# Fitting a minibinder to the strand and helices of a bacterial toxin

The site on this toxin from Pseudomonadota poses a mixed chemical problem. A strand offers backbone groups for hydrogen bonding, while the neighbouring helices set aromatic and aliphatic side chains among acidic ones. A binder has to cover the nonpolar surface while leaving the polar groups either a partner or access to water.

Target sequence: MKRLLFSPAAQRDVEGIWEYSADQWGVDQADHYVDMIGDACTSLATRLRQGVIVDAREGYRKLLVASHAIYYRDEDEAIAIIRVLHGRQDRARNLP

Starting minibinder, 63 residues: MSDFDDEEYKKYYKKIKKELAKAGIKAASLYAYQALSASTPEEAEEWVKNIKEKYKKYKKKKR

This is the structural model for those sequences.
């Protein structure tokens, strides 16, 4: 299993998702939702799943999970989670 | 980069996940990985502390 590393921006993305979900549906539902995101990230690191290549953004891949898209790089020593963006509002131009 | 070797990484992950689960945090695996994205064990411990404080804050809110 590769290491799973989160960028500062991705950490803020997940925090925002959790806070929004907790305000709307409570802490238990927020935990369940971000746990699904975490499980998908782990599946990338164990190579059980692989995201699709992001057009016009070299080195980026995208995996859809529930209402969000996980944008990541598959590096030699790690899966680097770069952003976690809302699915219908995800755009490659939001990548660093 | 992190100073953890592969064995340390796995050990800290399990330790942090267990600590967060005992605190009633169901997304413990996600937060353990976020903590281990820190450069040092001290930064990882700060992440764990901050997550626990967030949960305490939300538990105090009236709904």
């Amino acid at each position: 299993m590769k290491r799973l590393l989160f960028s500062p921006a991705a950490q803020r993305d997940v925090e925002g998702i959790w806070e929004y979900s907790a305000d709307q549906w409570g802490v238990d539902q927020a935990d369940h939702y971000v746990d699904m995101i975490g499980d998908a990230c782990t599946s990338l690191a164990t190579r059980l799943r692989q995201g699709v290549i992001v057009d016009a953004r070299e080195g980026y891949r995208k995996l859809l999970v529930a209402s969000h898209a996980i944008y990541y790089r598959d590096e030699d020593e790690a899966i680097a989670i770069i952003r976690v963006l809302h699915g219908r509002q995800d755009r490659a131009r939001n990548l660093p | 980069m992190s100073d953890f070797d592969d064995e340390e990484y796995k050990k800290y992950y399990k330790k942090i996940k267990k600590e967060l689960a005992k605190a009633g945090i169901k997304a413990a695996s996600l937060y353990a990985y976020q903590a281990l994205s820190a450069s040092t064990p001290e930064e990882a411990e700060e992440w764990v502390k901050n997550i626990k404080e967030k949960y305490k804050k939300y538990k105090k809110k009236k709904r």

All structures and outcomes here are predictions from a model, and none has been checked by experiment. Each trial makes one replacement in the parent sequence, meaning the best binder so far.

## Helix 1 and the strand-facing side of helix 2

Trial 1. What does Y to L at position 12, in the binder's helix 1, do?

Result: Predicted binding is essentially unchanged. Neither side chain keeps a consistent contact with the target, which probably explains the tolerance. Elsewhere, binder Y58 picks up target E19. The parent sequence keeps Y12.

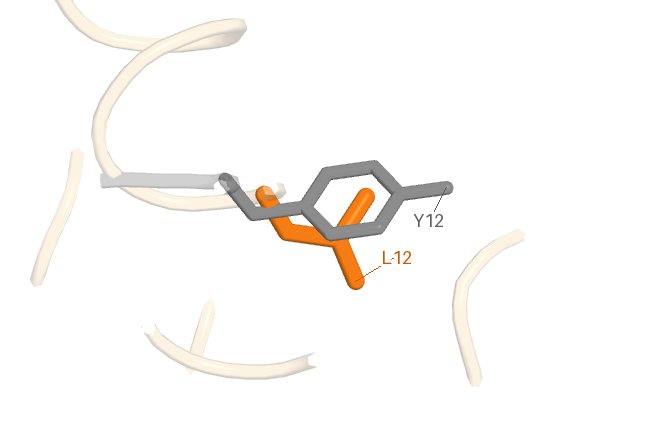
Y to L at position 12, with the old side chain gray and the new one orange; target residues, blue in close-ups, are too distant to be drawn here. The close-ups each come from a single predicted structure, whose polar contacts are dashed; the description keeps to bonds found in a majority of the models.

Trial 2. What follows from Y to F at position 33, in helix 2?

Result: The predicted effect is neutral, and Y33 stays. Both rings lie against target M1, L4 and F6, suggesting that the hydroxyl adds little. Binder K26 also loses its salt bridge to target D28.

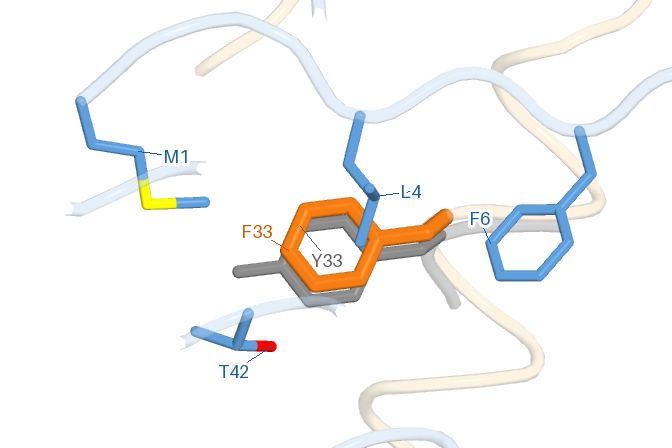
Y to F at position 33, beside target M1, L4, F6 and T42.

Trial 3. How does L to F at position 36, one turn further along, fare?

Result: The modelled interface deteriorates. Leucine only grazes target L5, and phenylalanine merely brushes target R3 and L5, while binder A27 gains target V34. These contacts do not explain the loss.

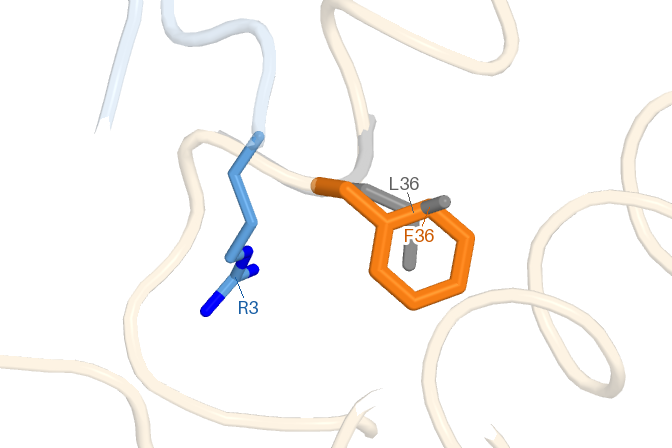
L to F at position 36, with target R3.

Trial 4. What is the effect of S to V at position 37, in helix 2?

Result: Predicted binding is reduced. Serine rests against target L5 and F6 and hydrogen bonds to the F6 backbone. Valine has no hydroxyl for that bond, a plausible cause, although the variant cannot be placed reliably on the target.

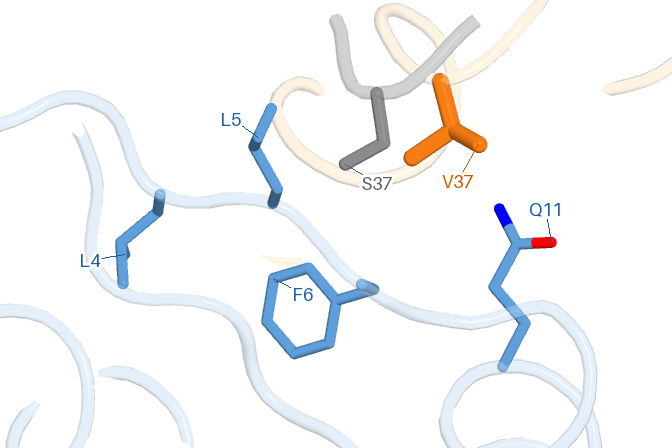
S to V at position 37, with target L4, L5, F6 and Q11.

Trial 5. What about S to Y at position 37?

Result: This is also a predicted loss, with an uncertain binding geometry. Tyrosine has a hydroxyl, but at the far end of a ring, probably too far out to reproduce serine's bond to the target backbone. S37 stays.

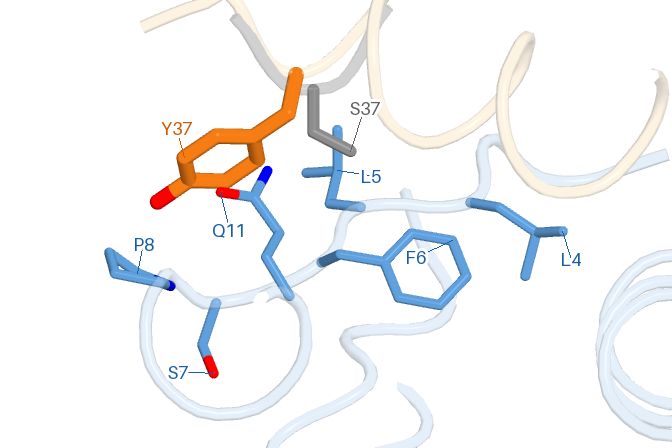
S to Y at position 37, with target L4, L5, F6, S7, P8 and Q11.

## The contact faces of helices 2 and 3

Trial 6. What happens with K to Y at position 54, in helix 3?

Result: Predicted affinity is much lower. Lysine lies against target W18, whereas the tyrosine variant has no dependable placement. A flexible, positively charged chain may suit this tryptophan and its acidic neighbours better than a rigid ring does.

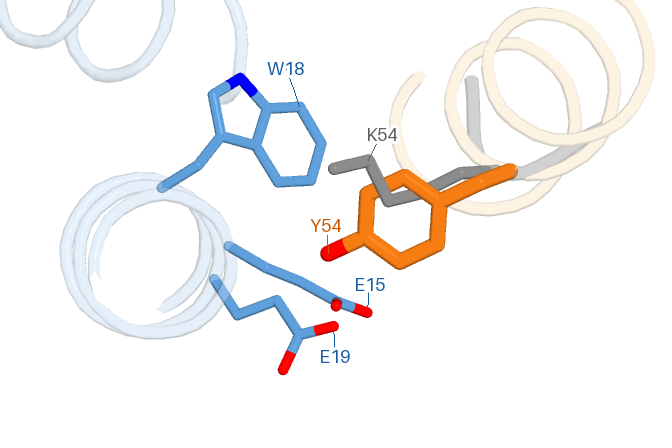
K to Y at position 54, laid onto the parent's pose, with target E15, W18 and E19.

Trial 7. How does the interface respond to Y to V at position 33?

Result: Predicted binding holds about level, so Y33 remains. Valine keeps target L4 and F6 but no longer reaches M1. Binder Y9 loses its hydrogen bond to the target L4 backbone, and binder Y58 gains target D23. With both phenylalanine and valine tolerated, nonpolar contact seems sufficient here.

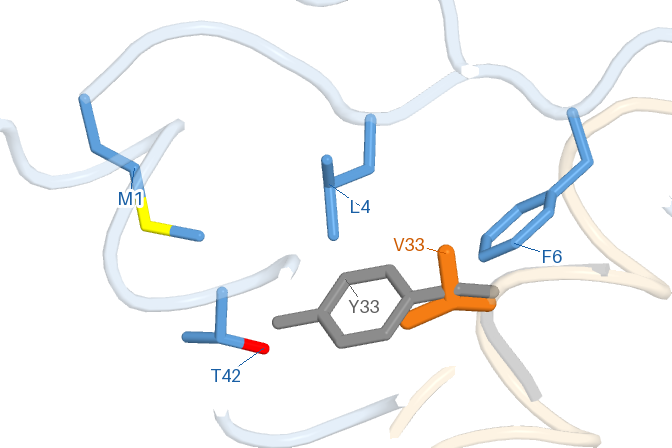
Y to V at position 33, beside target M1, L4, F6 and T42.

Trial 8. What does S to L at position 37 do?

Result: The predicted effect is strongly negative, and the new contacts cannot be assigned with confidence. Valine, tyrosine and leucine are all larger than serine and all fare worse, suggesting that the target backbone at F6 calls for a small hydrogen-bonding partner.

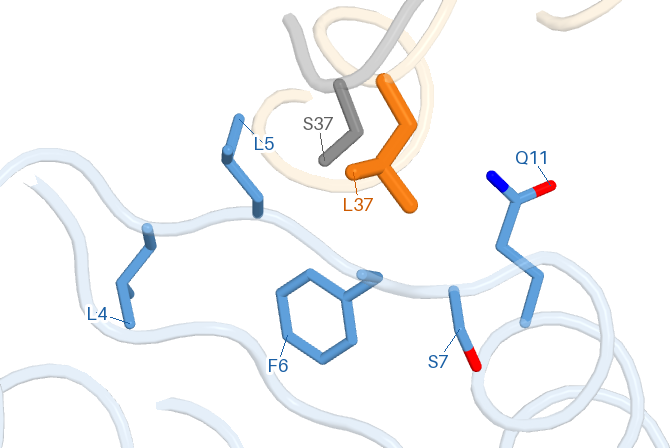
S to L at position 37, with target L4, L5, F6, S7 and Q11.

Trial 9. What comes of Q to A at position 34, in helix 2?

Result: The modelled interface improves, and A34 enters the parent sequence. Glutamine touches target F6 and Q11, while alanine keeps only F6. However, binder L30 gains target V14 and I37, and binder A27 gains target V34. The shorter side chain may let the helix settle closer to this nonpolar surface.

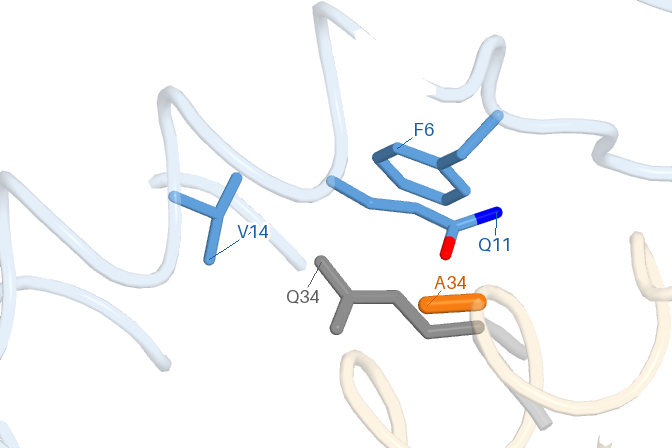
Q to A at position 34, with target F6, Q11 and V14.

## The middle of the interface and its flanks

Trial 10. How does A to L at position 27, in the loop before helix 2, fare?

Result: Predicted affinity is higher, and L27 is carried forward. Leucine retains alanine's contacts with target V34 and D35 and adds D31. The extra reach may help, but it comes with a trade, as binder L30 loses target V14, V34 and I37.

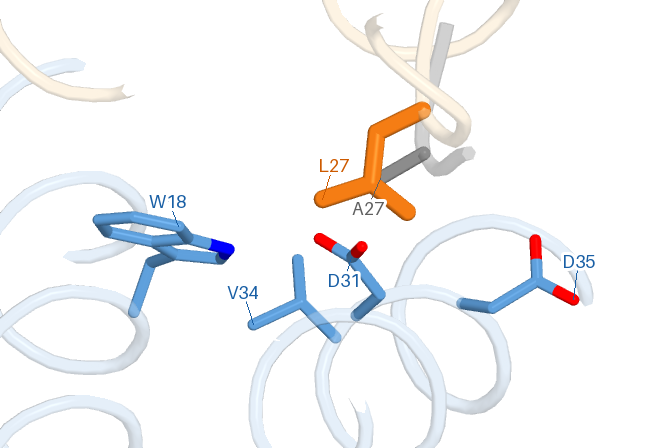
A to L at position 27, with target W18, D31, V34 and D35.

Trial 11. What is the effect of Y to K at position 58, in helix 3?

Result: There is a large predicted loss. In this parent sequence, tyrosine covers target W18, A22 and D23 and hydrogen bonds to D23. Giving up those interactions may be costly here, but the lysine variant's placement is too uncertain to show what takes their place.

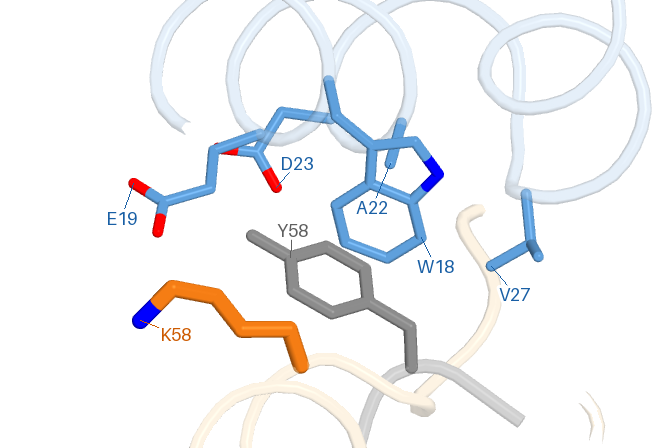
Y to K at position 58, with target W18, E19, A22, D23 and V27.

Trial 12. What follows from D to Y at position 6, in helix 1?

Result: Predicted binding is sharply reduced. Aspartate forms a salt bridge with target R3, which neutral tyrosine cannot do. No trustworthy arrangement emerges for the variant, so the missing charge pair is a likely rather than a proven cause.

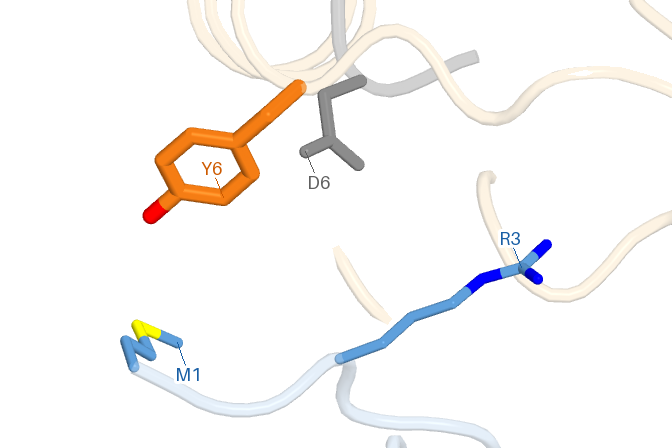
D to Y at position 6, with target M1 and R3.

Trial 13. What happens with Y to M at position 31, in helix 2?

Result: The modelled interface deteriorates greatly. Tyrosine lightly touches target V14 and W18, and methionine just skims target V14 and V34. Binder Y58 loses its hydrogen bond to target D23, while binder M1 gains target L5. Such modest shifts leave the size of the loss unexplained.

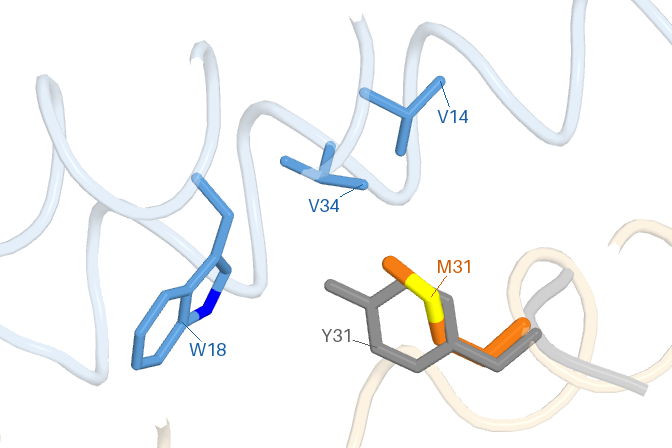
Y to M at position 31, with target V14, W18 and V34.

Trial 14. What does F to D at position 4, in the N-terminal loop, do?

Result: Predicted affinity falls steeply, and the variant's position on the target is unresolved. Binder F4 hydrogen bonds to target R3 through its backbone, which aspartate could also do in principle. The ring may instead help hold the loop in shape.

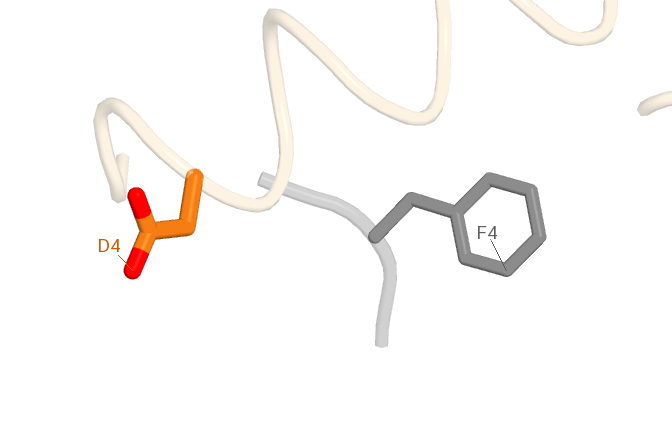
F to D at position 4, laid onto the parent's pose, with no target residue near enough to draw.

## The ends of helix 2 and the target's helical face

Trial 15. What comes of A to I at position 38, in the loop after helix 2?

Result: The predicted effect is positive, and I38 joins the parent sequence. Alanine has no persistent target contact, and isoleucine only just reaches target Q11. It may cover the rim or steady the loop, but so light a contact explains little.

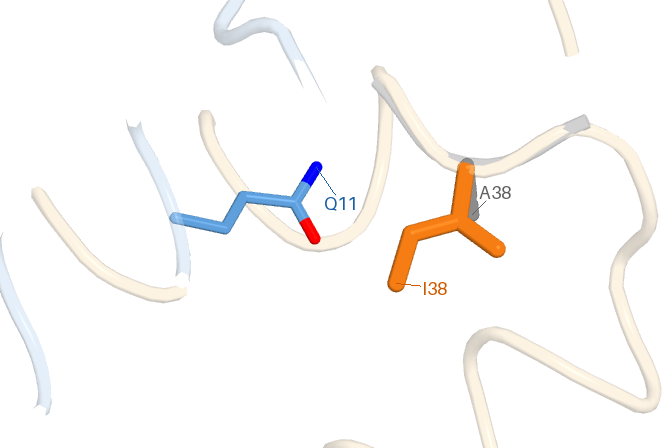
A to I at position 38, with target Q11.

Trial 16. How does L to A at position 27, restoring the starting residue, fare?

Result: Predicted binding is improved, and A27 is carried forward. Alanine still touches target V34 and D35, and a hydrogen bond from its backbone to target D31 replaces leucine's packing there. Binder K26 also bonds to D31 through its backbone and meets target D35, and binder Y9 gains a bond to the target L4 backbone. Binder I51 and Y58 lose contact with target E15 and D23, respectively.

Both directions at position 27 thus give a predicted gain, in backgrounds that differ only at position 38. The preferred size appears to depend on how the rest of the binder sits.

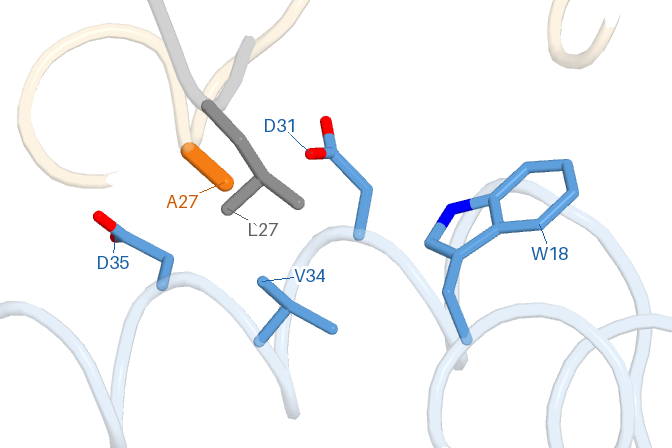
L to A at position 27, with target W18, D31, V34 and D35.

Trial 17. What does Y to K at position 58 do in the current parent sequence?

Result: Predicted binding is about unchanged, and Y58 stays. Lysine matches tyrosine's contacts with target W18, A22 and V27 and adds salt bridges to E19 and D23. Binder K54 loses its packing and salt bridge with target E19, possibly cancelling the benefit, while binder I51 regains target E15.

The same replacement gives a large predicted loss in trial 11. The two parent sequences differ at positions 27 and 38, so neither position alone can be credited with the tolerance.

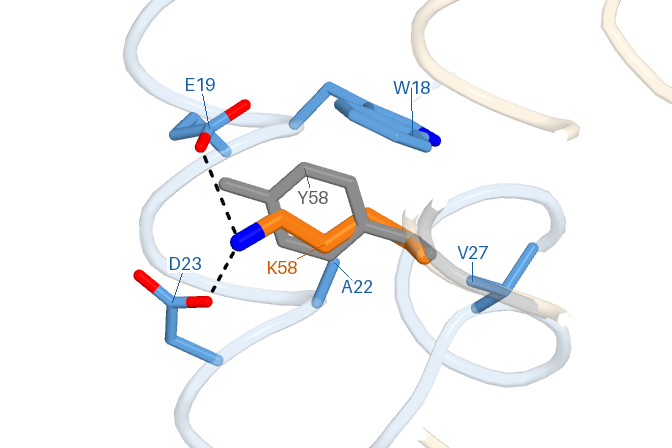
Y to K at position 58, beside target W18, E19, A22, D23 and V27.

Trial 18. What is the effect of L to F at position 30, in helix 2?

Result: Predicted affinity is lower, and L30 stays. Leucine nestles among target F6, V14, V34, I37 and G38, whereas phenylalanine misses the last two. Binder A34 loses target F6 and trades its backbone hydrogen bond to target Q11 for packing, and binder K26 shifts its packing from target D35 to D31. The flat ring probably fits this hollow less well and displaces its neighbours.

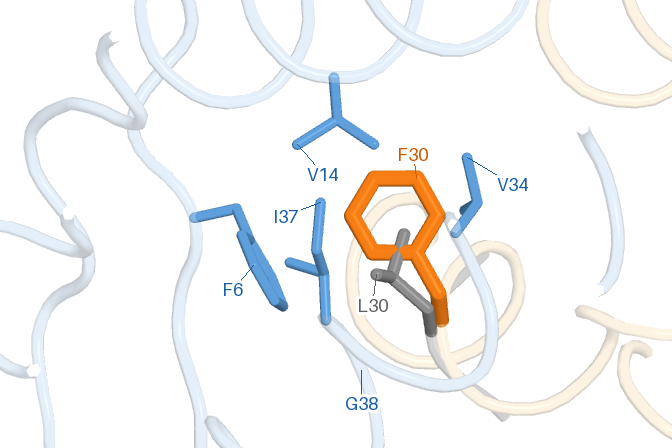
L to F at position 30, among target F6, V14, V34, I37 and G38.

## The whole interface

The best design overall: MSDFDDEEYKKYYKKIKKELAKAGIKAASLYAYAALSISTPEEAEEWVKNIKEKYKKYKKKKR

It differs from the start by Q to A at position 34 and A to I at position 38. Its predicted binding is greatly improved, and its interface is modelled with confidence.

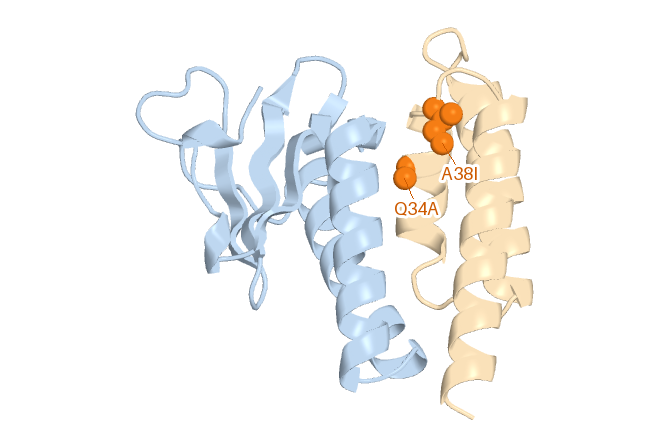
The final complex, with the target pale blue, the binder pale orange and the side chains that differ from the start as orange spheres.

Along the target's strand, the predictions favor an acidic residue at binder position 6 to pair with target R3, and a small hydrogen-bonding serine at 37 for the target F6 backbone. Binder Y9 adds a bond to the target L4 backbone, and position 33 accepts aromatic or aliphatic packing. At the nonpolar centre, they favor leucine at 30 and a small alanine at 34, with isoleucine at 38 on the rim.

Around target W18, binder K54, Y55 and Y58 supply packing, with K54 and Y55 also engaging nearby acidic groups. The choices at positions 27 and 58 depend on context and deserve rechecking whenever the parent sequence changes. The predictions argue against bulk at 37, phenylalanine at 30 or 36, tyrosine in place of the charges at 6 and 54, and exchanging the rings at 4 and 31 for aspartate and methionine, respectively.